Student: The target is a DUF1801 domain-containing protein from Actinomycetes: MTADPQTVEGYFAALPEATRTALQEVRSTLHDAIPGAQEKISYGIPTLTLRGRNVVSFAGWAKHLSIYPIPAAPEGSELAQRLEAHRSGRGTLKFPLSEPVPLDLVRAVGVLFADQAAGTDPLS
The starting nanobody, numbered sequentially, is: DVQLQASGGGSVQAGGSLRLSCVASQNISNFNWMGWYRQVPGSQRERVALIVRDITVLAGSVEGRFTISRDNAKNSIYLQMNNLKPEDSAVYYCRASKNEYYWGQGTQVTVSS

Co-folded model of the target and the binder:
């Protein structure tokens, strides 16, 4: 593996096929959930931005995917419990490739990040 | 283009209930999400409830009192509002995302103490 890729397409091309396929589903789901998002590489991994600010990052590994950071969800909610079940460390959601990636949860994560980004600007 | 029509607002005493409806002009099974927002004059619209596929997200201030649901056959979402408080008084807006964000017309909810 050469130095970290400088493009999102280069990052995906370097992944194992199973990881690439699963991460592409995550990538597509996050784009759907975050209208207007752009892509870049930030700290070596694919990152979606809105208006130039980082919103969410996602990465593929040999046996799992990860999403950074973990979005805030109402304390005690079913969503918060689902997010906790995928917590790895303080700020990572981990999704083992041995199981189907819960794209419904990934979509909800994207929606929460899009709303947080919109909350820094007035909604019209 | 997506059009959203919200209805079901009205006046109710504190502790009462109302049910808001939002009908979309397109098949909502293809939407990324739908939801309800509310606005008090002089404030920004705030998120009340979202439904993303089968996942629902409620604002902390309404959790346990409000329920969001979806009926794909009627191209509609609903907000069941129970145990209403004067603080819930606002104009409620339906919102949806497909490839862009769409807003419905507001429906007024007024809760008397």
């Amino acid at each position: 593996m050469t130095a970290d890729p400088q493009t999102v397409e280069g990052y995906f091309a370097a992944l194992p096929e199973a990881t690439r396929t699963a991460l592409q589903e995550v990538r597509s789901t996050l784009h759907d959930a975050i209208p207007g998002a752009q892509e870049k590489i930030s700290y070596g991994i694919p990152t979606l931005t809105l208006r130039g600010r980082n919103v969410v990052s996602f990465a593929g590994w040999a046996k799992h995917l990860s999403i950074y950071p973990i979005p805030a969800a109402p304390e005690g909610s079913e969503l918060a419990q689902r997010l906790e079940a995928h917590r790895s460390g303080r700020g990572t959601l981990k999704f083992p490739l041995s199981e189907p990636v819960p794209l419904d949860l990934v979509r909800a994560v994207g929606v929460l990040f899009a709303d947080q980004a919109a909350g820094t600007d007035p909604l019209s | 283009d997506v059009q959203l029509q919200a209805s079901g607002g009205g006046s109710v005493q504190a502790g009462g209930s109302l049910r808001l409806s939002c009908v979309a002009s397109q098949n909502i099974s293809n939407f990324n999400w739908m939801g309800w927002y509310r606005q008090v004059p002089g404030s920004q619209r705030e998120r009340v409830a979202l439904i993303v596929r089968d996942i629902t997200v409620l604002a902390g201030s309404v959790e346990g009192r409000f329920t969001i649901s979806r009926d794909n056959a009627k191209n509609s979402i609903y907000l069941q509002m129970n145990n209403l408080k004067p603080e819930d008084s606002a104009v409620y807006y339906c919102r949806a995302s497909k490839n862009e964000y769409y807003w419905g017309q507001g429906t007024q909810v007024t809760v008397s103490s």

Tutor: All structures and outcomes here are computed predictions, and real binding may differ.

Student: Hypothetically, would Arg53Asp in the binder's CDR2 make binding worse or better?

Tutor: Neither, by prediction. Arg53 lies against the target's Arg107, positive beside positive, while aspartate forms a salt bridge with it. That looks attractive but brings no clear gain, so the starting design remains our template.

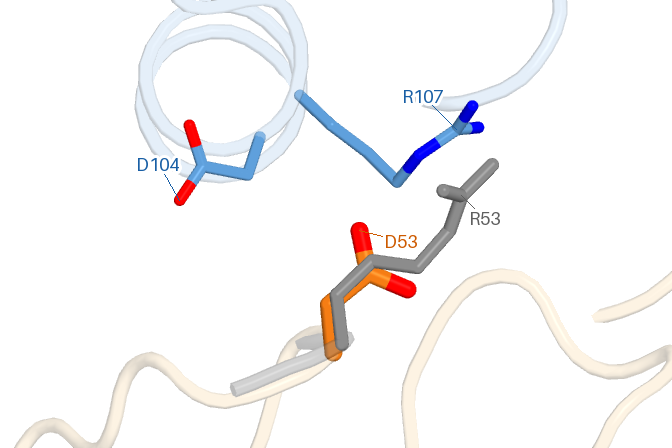
Arg53Asp near target Asp104 and Arg107, with the old side chain gray, the new one orange and target residues blue. Throughout, dashed lines are the polar contacts of just the one model drawn; the text follows the consensus of the predictions, so the two can differ.

Student: Is binding worse or better with Asn32Tyr in CDR1?

Tutor: Predicted to be worse. The binder's Asn32 rests against target Asp32 and hydrogen-bonds to its backbone and to target Arg107. The mutant has no reliable placement, perhaps because a bulky ring cannot reproduce that compact polar fit.

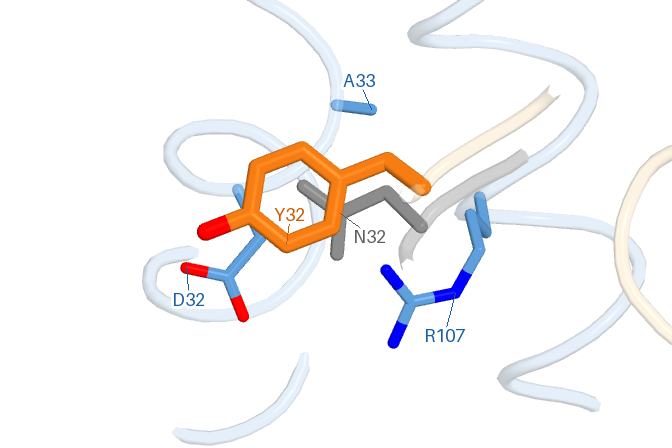
Asn32Tyr near target Asp32, Ala33 and Arg107.

Student: What's the verdict on Leu50Lys in CDR2?

Tutor: Unfavourable, with weaker predicted binding. Leu50 only grazes the target's Val111, and with lysine the binding mode becomes uncertain. A charge may be poorly tolerated beside that nonpolar surface.

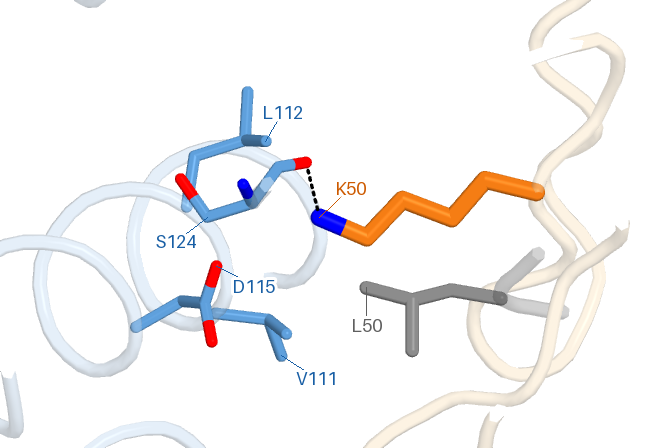
Leu50Lys near target Val111, Leu112 and Asp115.

Student: How do Val57Tyr in CDR2 and Tyr101Asp in CDR3 together affect recognition?

Tutor: Predicted recognition suffers badly. Val57 sits against target Pro74 and Leu79, while Tyr101 brushes target Pro35 and Ala114. The mutant finds no convincing orientation. Added bulk or added charge could upset these nonpolar patches, but the swaps' effects can't be separated.

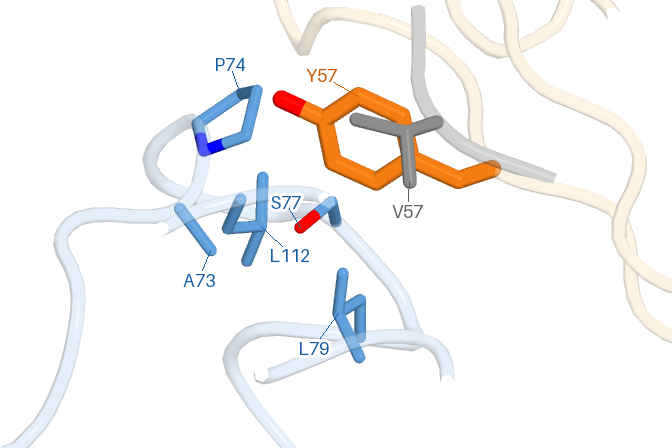
Val57Tyr near target Pro74, Leu79 and Leu112.

Student: Can you tell me whether binding gets worse or better with Tyr101Leu?

Tutor: Worse, the prediction says, with no dependable pose. Tyr101's light touch on target Pro35 and Ala114 hardly explains that, but hydrophobic character alone seems insufficient here.

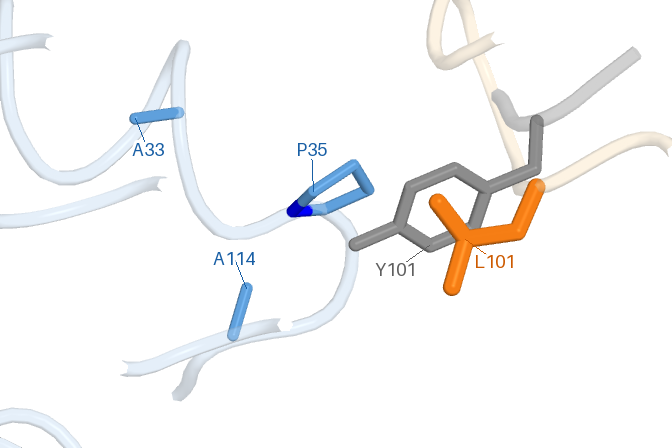
Tyr101Leu near target Ala33, Pro35 and Ala114.

Student: Would Asn32Ala make this binder worse or better?

Tutor: Worse, as modelled, and its placement is unclear. Alanine lacks the amide with which Asn32 can hydrogen-bond to target Asp32 and Arg107, which suggests that this template relies on those bonds.

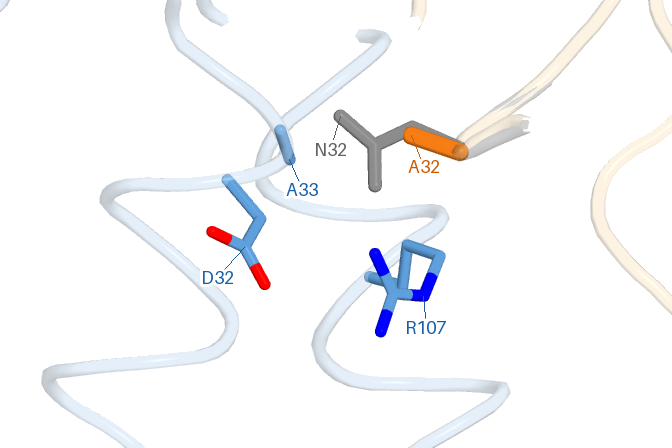
Asn32Ala, laid onto the template's pose, near target Asp32, Ala33 and Arg107.

Student: Is binding worse or better with Val52Lys in CDR2?

Tutor: Far worse, by prediction. Val52 nestles against target Arg107 and Val111, whereas the mutant has no settled pose. Lysine is probably too long for the spot, and it brings a positive charge towards the arginine.

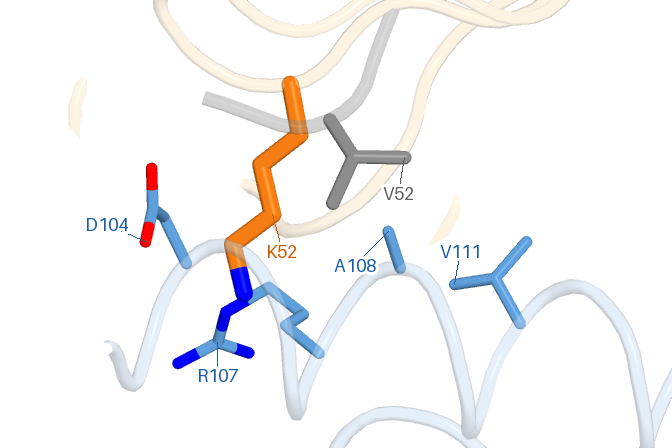
Val52Lys, laid onto the template's pose, near target Arg107, Ala108 and Val111.

Student: What's the verdict on Leu58Met, also in CDR2?

Tutor: Neutral, with predicted binding about the same. Both side chains merely skim target Pro74, so this peripheral position seems to have little at stake.

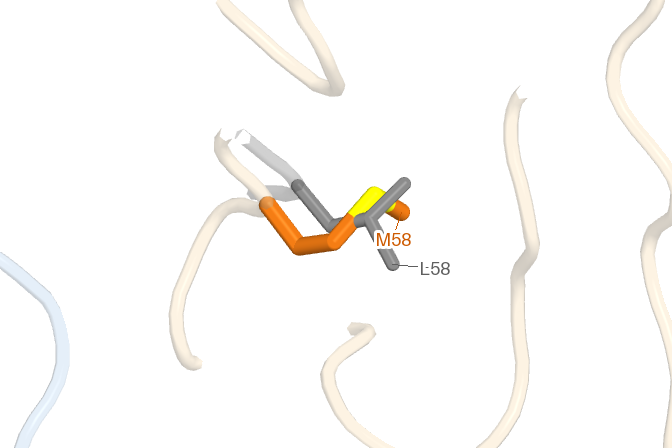
Leu58Met, with no target residue close enough to be drawn.

Student: What does Arg53Lys do to recognition?

Tutor: Predicted recognition looks essentially the same. Lysine keeps the positive charge but has much less contact with target Arg107. Since aspartate is neutral too, neither charge nor packing seems decisive here.

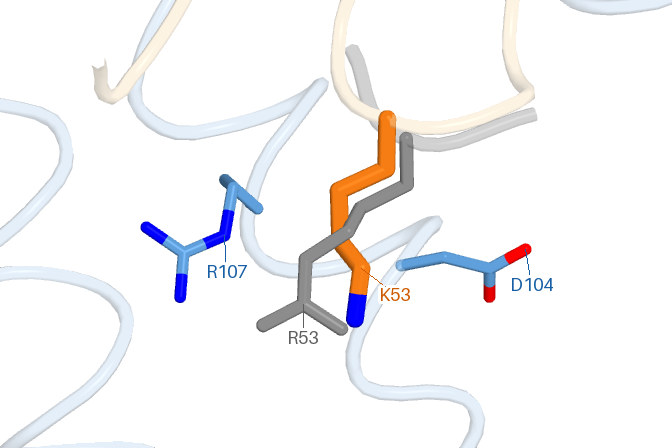
Arg53Lys near target Asp104 and Arg107.

Student: Does binding get worse or better with Ser97Val in CDR3?

Tutor: Better, the prediction says. Serine scarcely reaches target Pro35, but valine packs against it, and its nonpolar branches plausibly suit the proline ring. The binder's Trp33 and Tyr101 also gain hydrogen bonds to the backbone of target Ala33 and Pro35, respectively, and its Tyr37 settles against target Asp115. This mutant becomes the template.

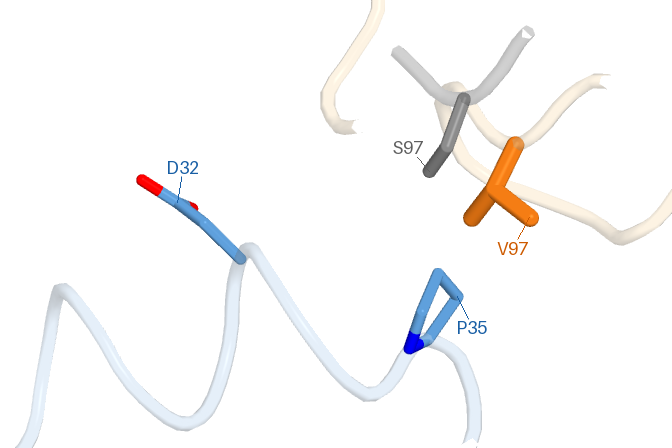
Ser97Val near target Asp32 and Pro35.

Student: Hypothetically, would Asn99Gly in CDR3 make binding worse or better?

Tutor: Better, as modelled. Either residue only grazes target Pro35, so glycine may act through backbone flexibility. The binder's Trp33 gains packing on target Ala114, and its Arg53 a salt bridge with target Asp32. Binder Asn32 trades its packing on Asp32 and its bond to Arg107 for contact with Pro35, while binder Arg47 loses packing on Asp115. The template now carries Val97 and Gly99.

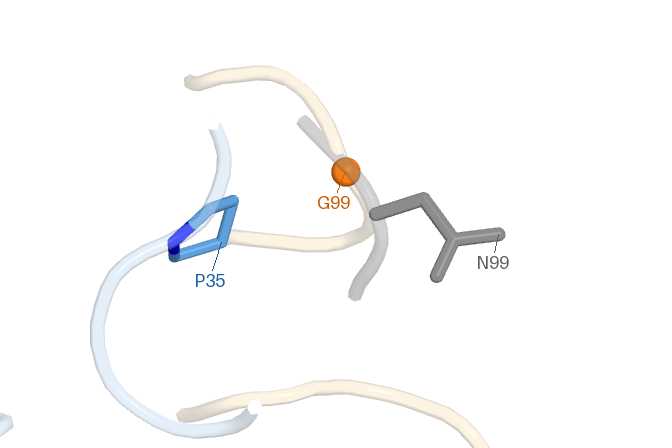
Asn99Gly near target Pro35.

Student: Is binding worse or better with Val52Trp plus Gly99Ile?

Tutor: Predicted to be far worse, with no trustworthy pose. Tryptophan may crowd target Arg107 and Val111, where valine fits, and isoleucine may stiffen the loop beside target Pro35. Either or both could be responsible.

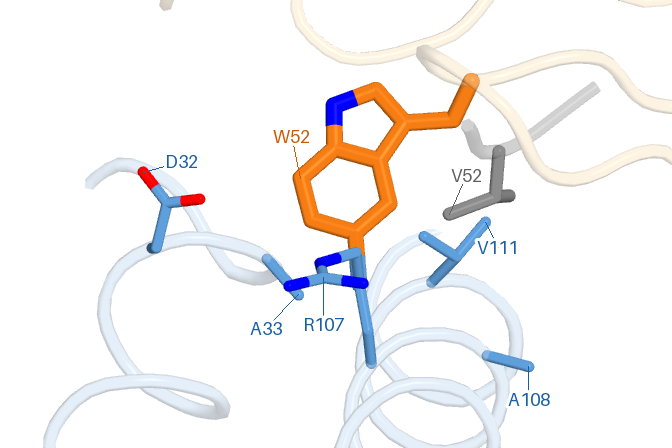
Val52Trp near target Arg107, Ala108 and Val111.

Student: What's the verdict on Ile55Asp in CDR2?

Tutor: Unfavourable, with weaker predicted binding. Ile55 lies against target Asp104 and Ala108. Aspartate gives up that packing and puts a negative charge beside Asp104, which probably outweighs a regained hydrogen bond from the binder's Tyr101 to the backbone of target Pro35.

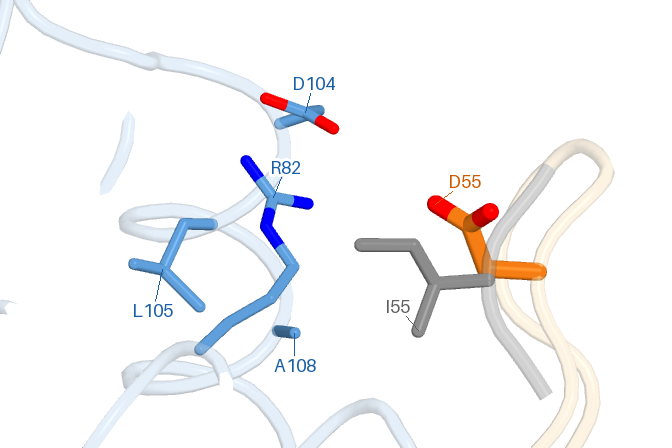
Ile55Asp near target Asp104, Leu105 and Ala108.

Student: How do Trp33Lys in CDR1 and Arg95Val in CDR3 together affect recognition?

Tutor: Predicted recognition suffers greatly, leaving the pose uncertain. Trp33 covers target Val111, Ala114 and Asp115, while Arg95 forms a salt bridge with Asp115 and hydrogen-bonds to the backbone of target Gly119. The mutant puts a charge by a largely nonpolar patch and removes the salt bridge; I can't apportion the loss.

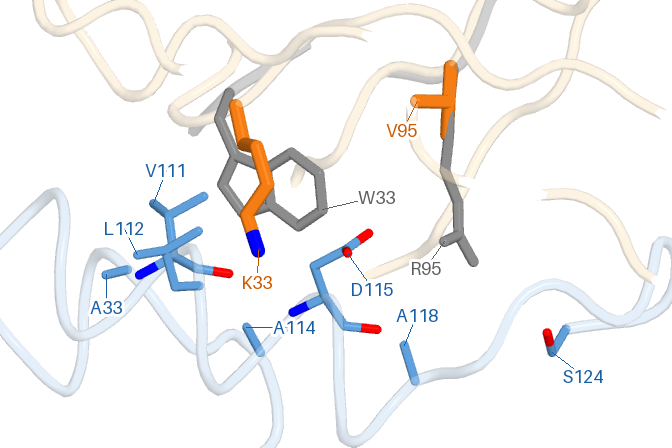
Trp33Lys and Arg95Val, laid onto the template's pose, near target Val111, Ala114 and Asp115.

Student: Can you tell me whether binding gets worse or better with Trp33Ala and Val57Ile?

Tutor: Better, by prediction, and the pose shifts. Ala33 keeps only the packing on target Val111, while Ile57 trades target Pro74 for Leu112 and retains Leu79. The binder's Asn32 leaves Pro35 and recovers its contacts with target Asp32 and Arg107. In the framework, Arg47 gains a backbone hydrogen bond with target Thr120, as Arg45 leaves Thr120 and Pro122. A smaller residue at 33 may let the binder reseat while isoleucine reaches further, though neither swap can be credited alone. Both join the template.

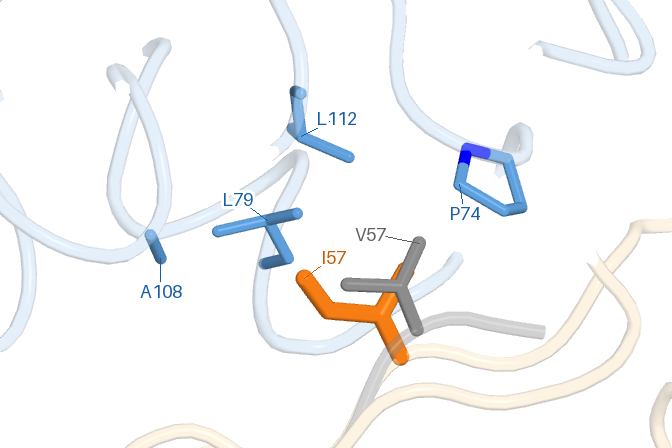
Val57Ile near target Pro74, Leu79 and Leu112.

Student: Would Asn32Ala make this template worse or better?

Tutor: Neither, as modelled. Alanine loses the hydrogen bonds to target Asp32 and Arg107 but still rests on Asp32, and the binder's Ile57 picks up target Pro74. The same swap hurts the starting design, so the improved interface may depend less on these bonds.

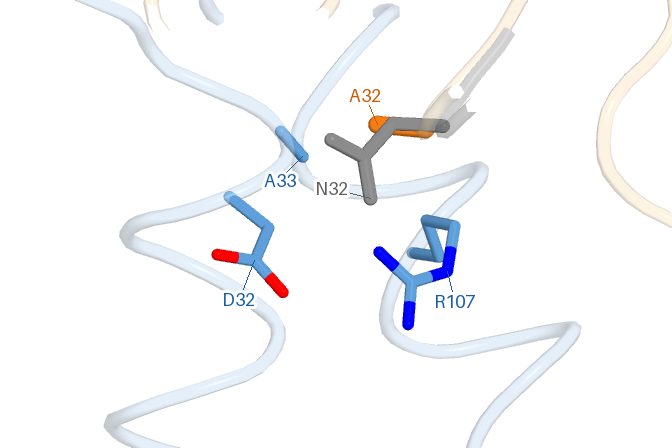
Asn32Ala near target Asp32, Ala33 and Arg107.

Student: Is binding worse or better with Glu100Arg in CDR3?

Tutor: Neither; predicted binding is about unchanged. Both residues barely reach target Pro35, and reversing a charge that has no partner on the target seems to matter little.

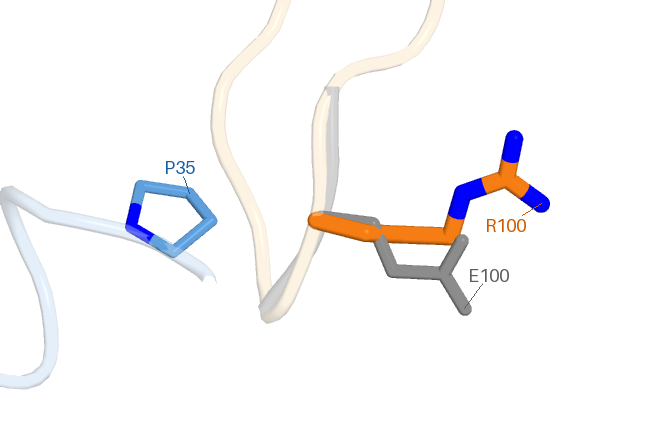
Glu100Arg near target Pro35.

Student: What's the verdict on Asn32Ala combined with Arg53Asp?

Tutor: Neutral, by prediction. Ala32 packs against target Asp32 and Arg107 without hydrogen bonds, and Asp53 replaces the like-charge pairing with a salt bridge to Arg107 while staying against target Asp104. The binder's Ile57, Val97 and Lys98 gain contact with target Pro74, Ala33 and Asp32, respectively, but its Ile55 loses Ala108. Again the salt bridge brings no clear benefit, perhaps because acidic Asp104 is so close.

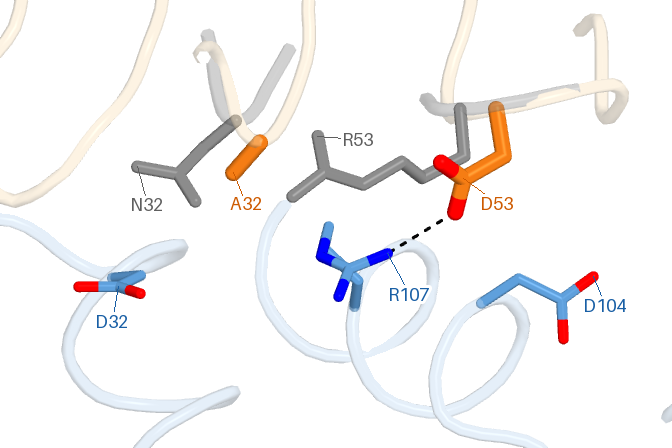
Asn32Ala and Arg53Asp near target Asp32, Asp104 and Arg107.

Student: What does Asn32Ser do to recognition?

Tutor: Predicted recognition looks essentially the same. Serine's hydroxyl can stand in for the amide, hydrogen-bonding to target Asp32 and Arg107. The binder's Gly99 gains a backbone bond with Asp32 and its Val97 reaches target Ala33, while its Ile55 loses Ala108. The template keeps asparagine.

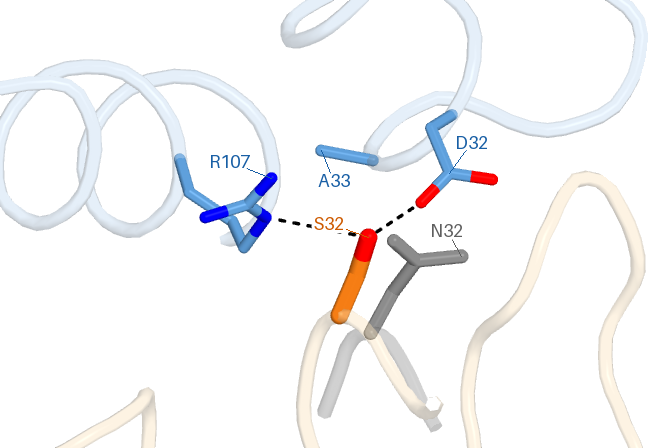
Asn32Ser near target Asp32, Ala33 and Arg107.

Student: Which design is best overall?

Tutor: The one carrying Trp33Ala, Val57Ile, Ser97Val and Asn99Gly. It has a confidently modelled interface and is predicted to bind far better than the start: DVQLQASGGGSVQAGGSLRLSCVASQNISNFNAMGWYRQVPGSQRERVALIVRDITILAGSVEGRFTISRDNAKNSIYLQMNNLKPEDSAVYYCRAVKGEYYWGQGTQVTVSS

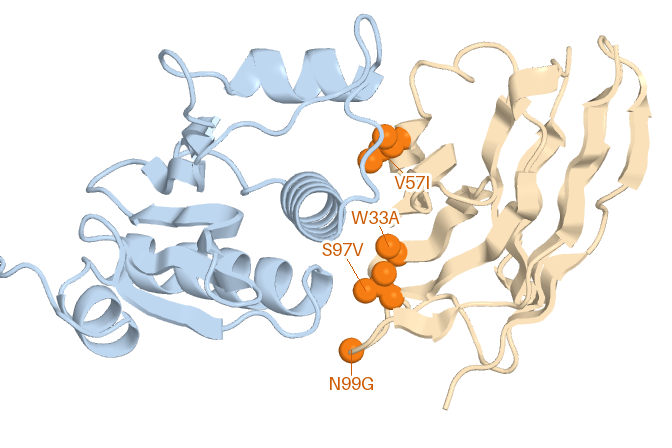
The final complex, with the target pale blue, the binder pale orange and side chains that differ from the start as orange spheres.

Student: So what does this target want from a binder?

Tutor: The predictions favour modest nonpolar side chains against its helices: binder Leu50 and Ala33 on target Val111, Val52 on Arg107 and Ala108, Ile55 on Asp104, Leu105 and Ala108, and Ile57 on Leu79 and Leu112. Ala33 and Ile57 are supported only as a pair. Around target Pro35, they favour valine at binder position 97, tyrosine at 101 and a flexible glycine at 99.

The best model also surrounds target Asp115 with polar partners: a hydrogen bond from binder Tyr37 and salt bridges from Arg95 and Arg47, the latter also pairing with target Asp121. Binder position 32 accepts asparagine, serine or alanine in the improved template, although alanine and tyrosine weaken predicted binding in the starting design. Positions 53, 58 and 100 tolerate the swaps tried.

Avoid lysine at 50 or 52, aspartate at 55 and leucine at 101. Be wary of large aromatics at 52 or 57 and of removing Arg95, though that evidence comes only from paired swaps.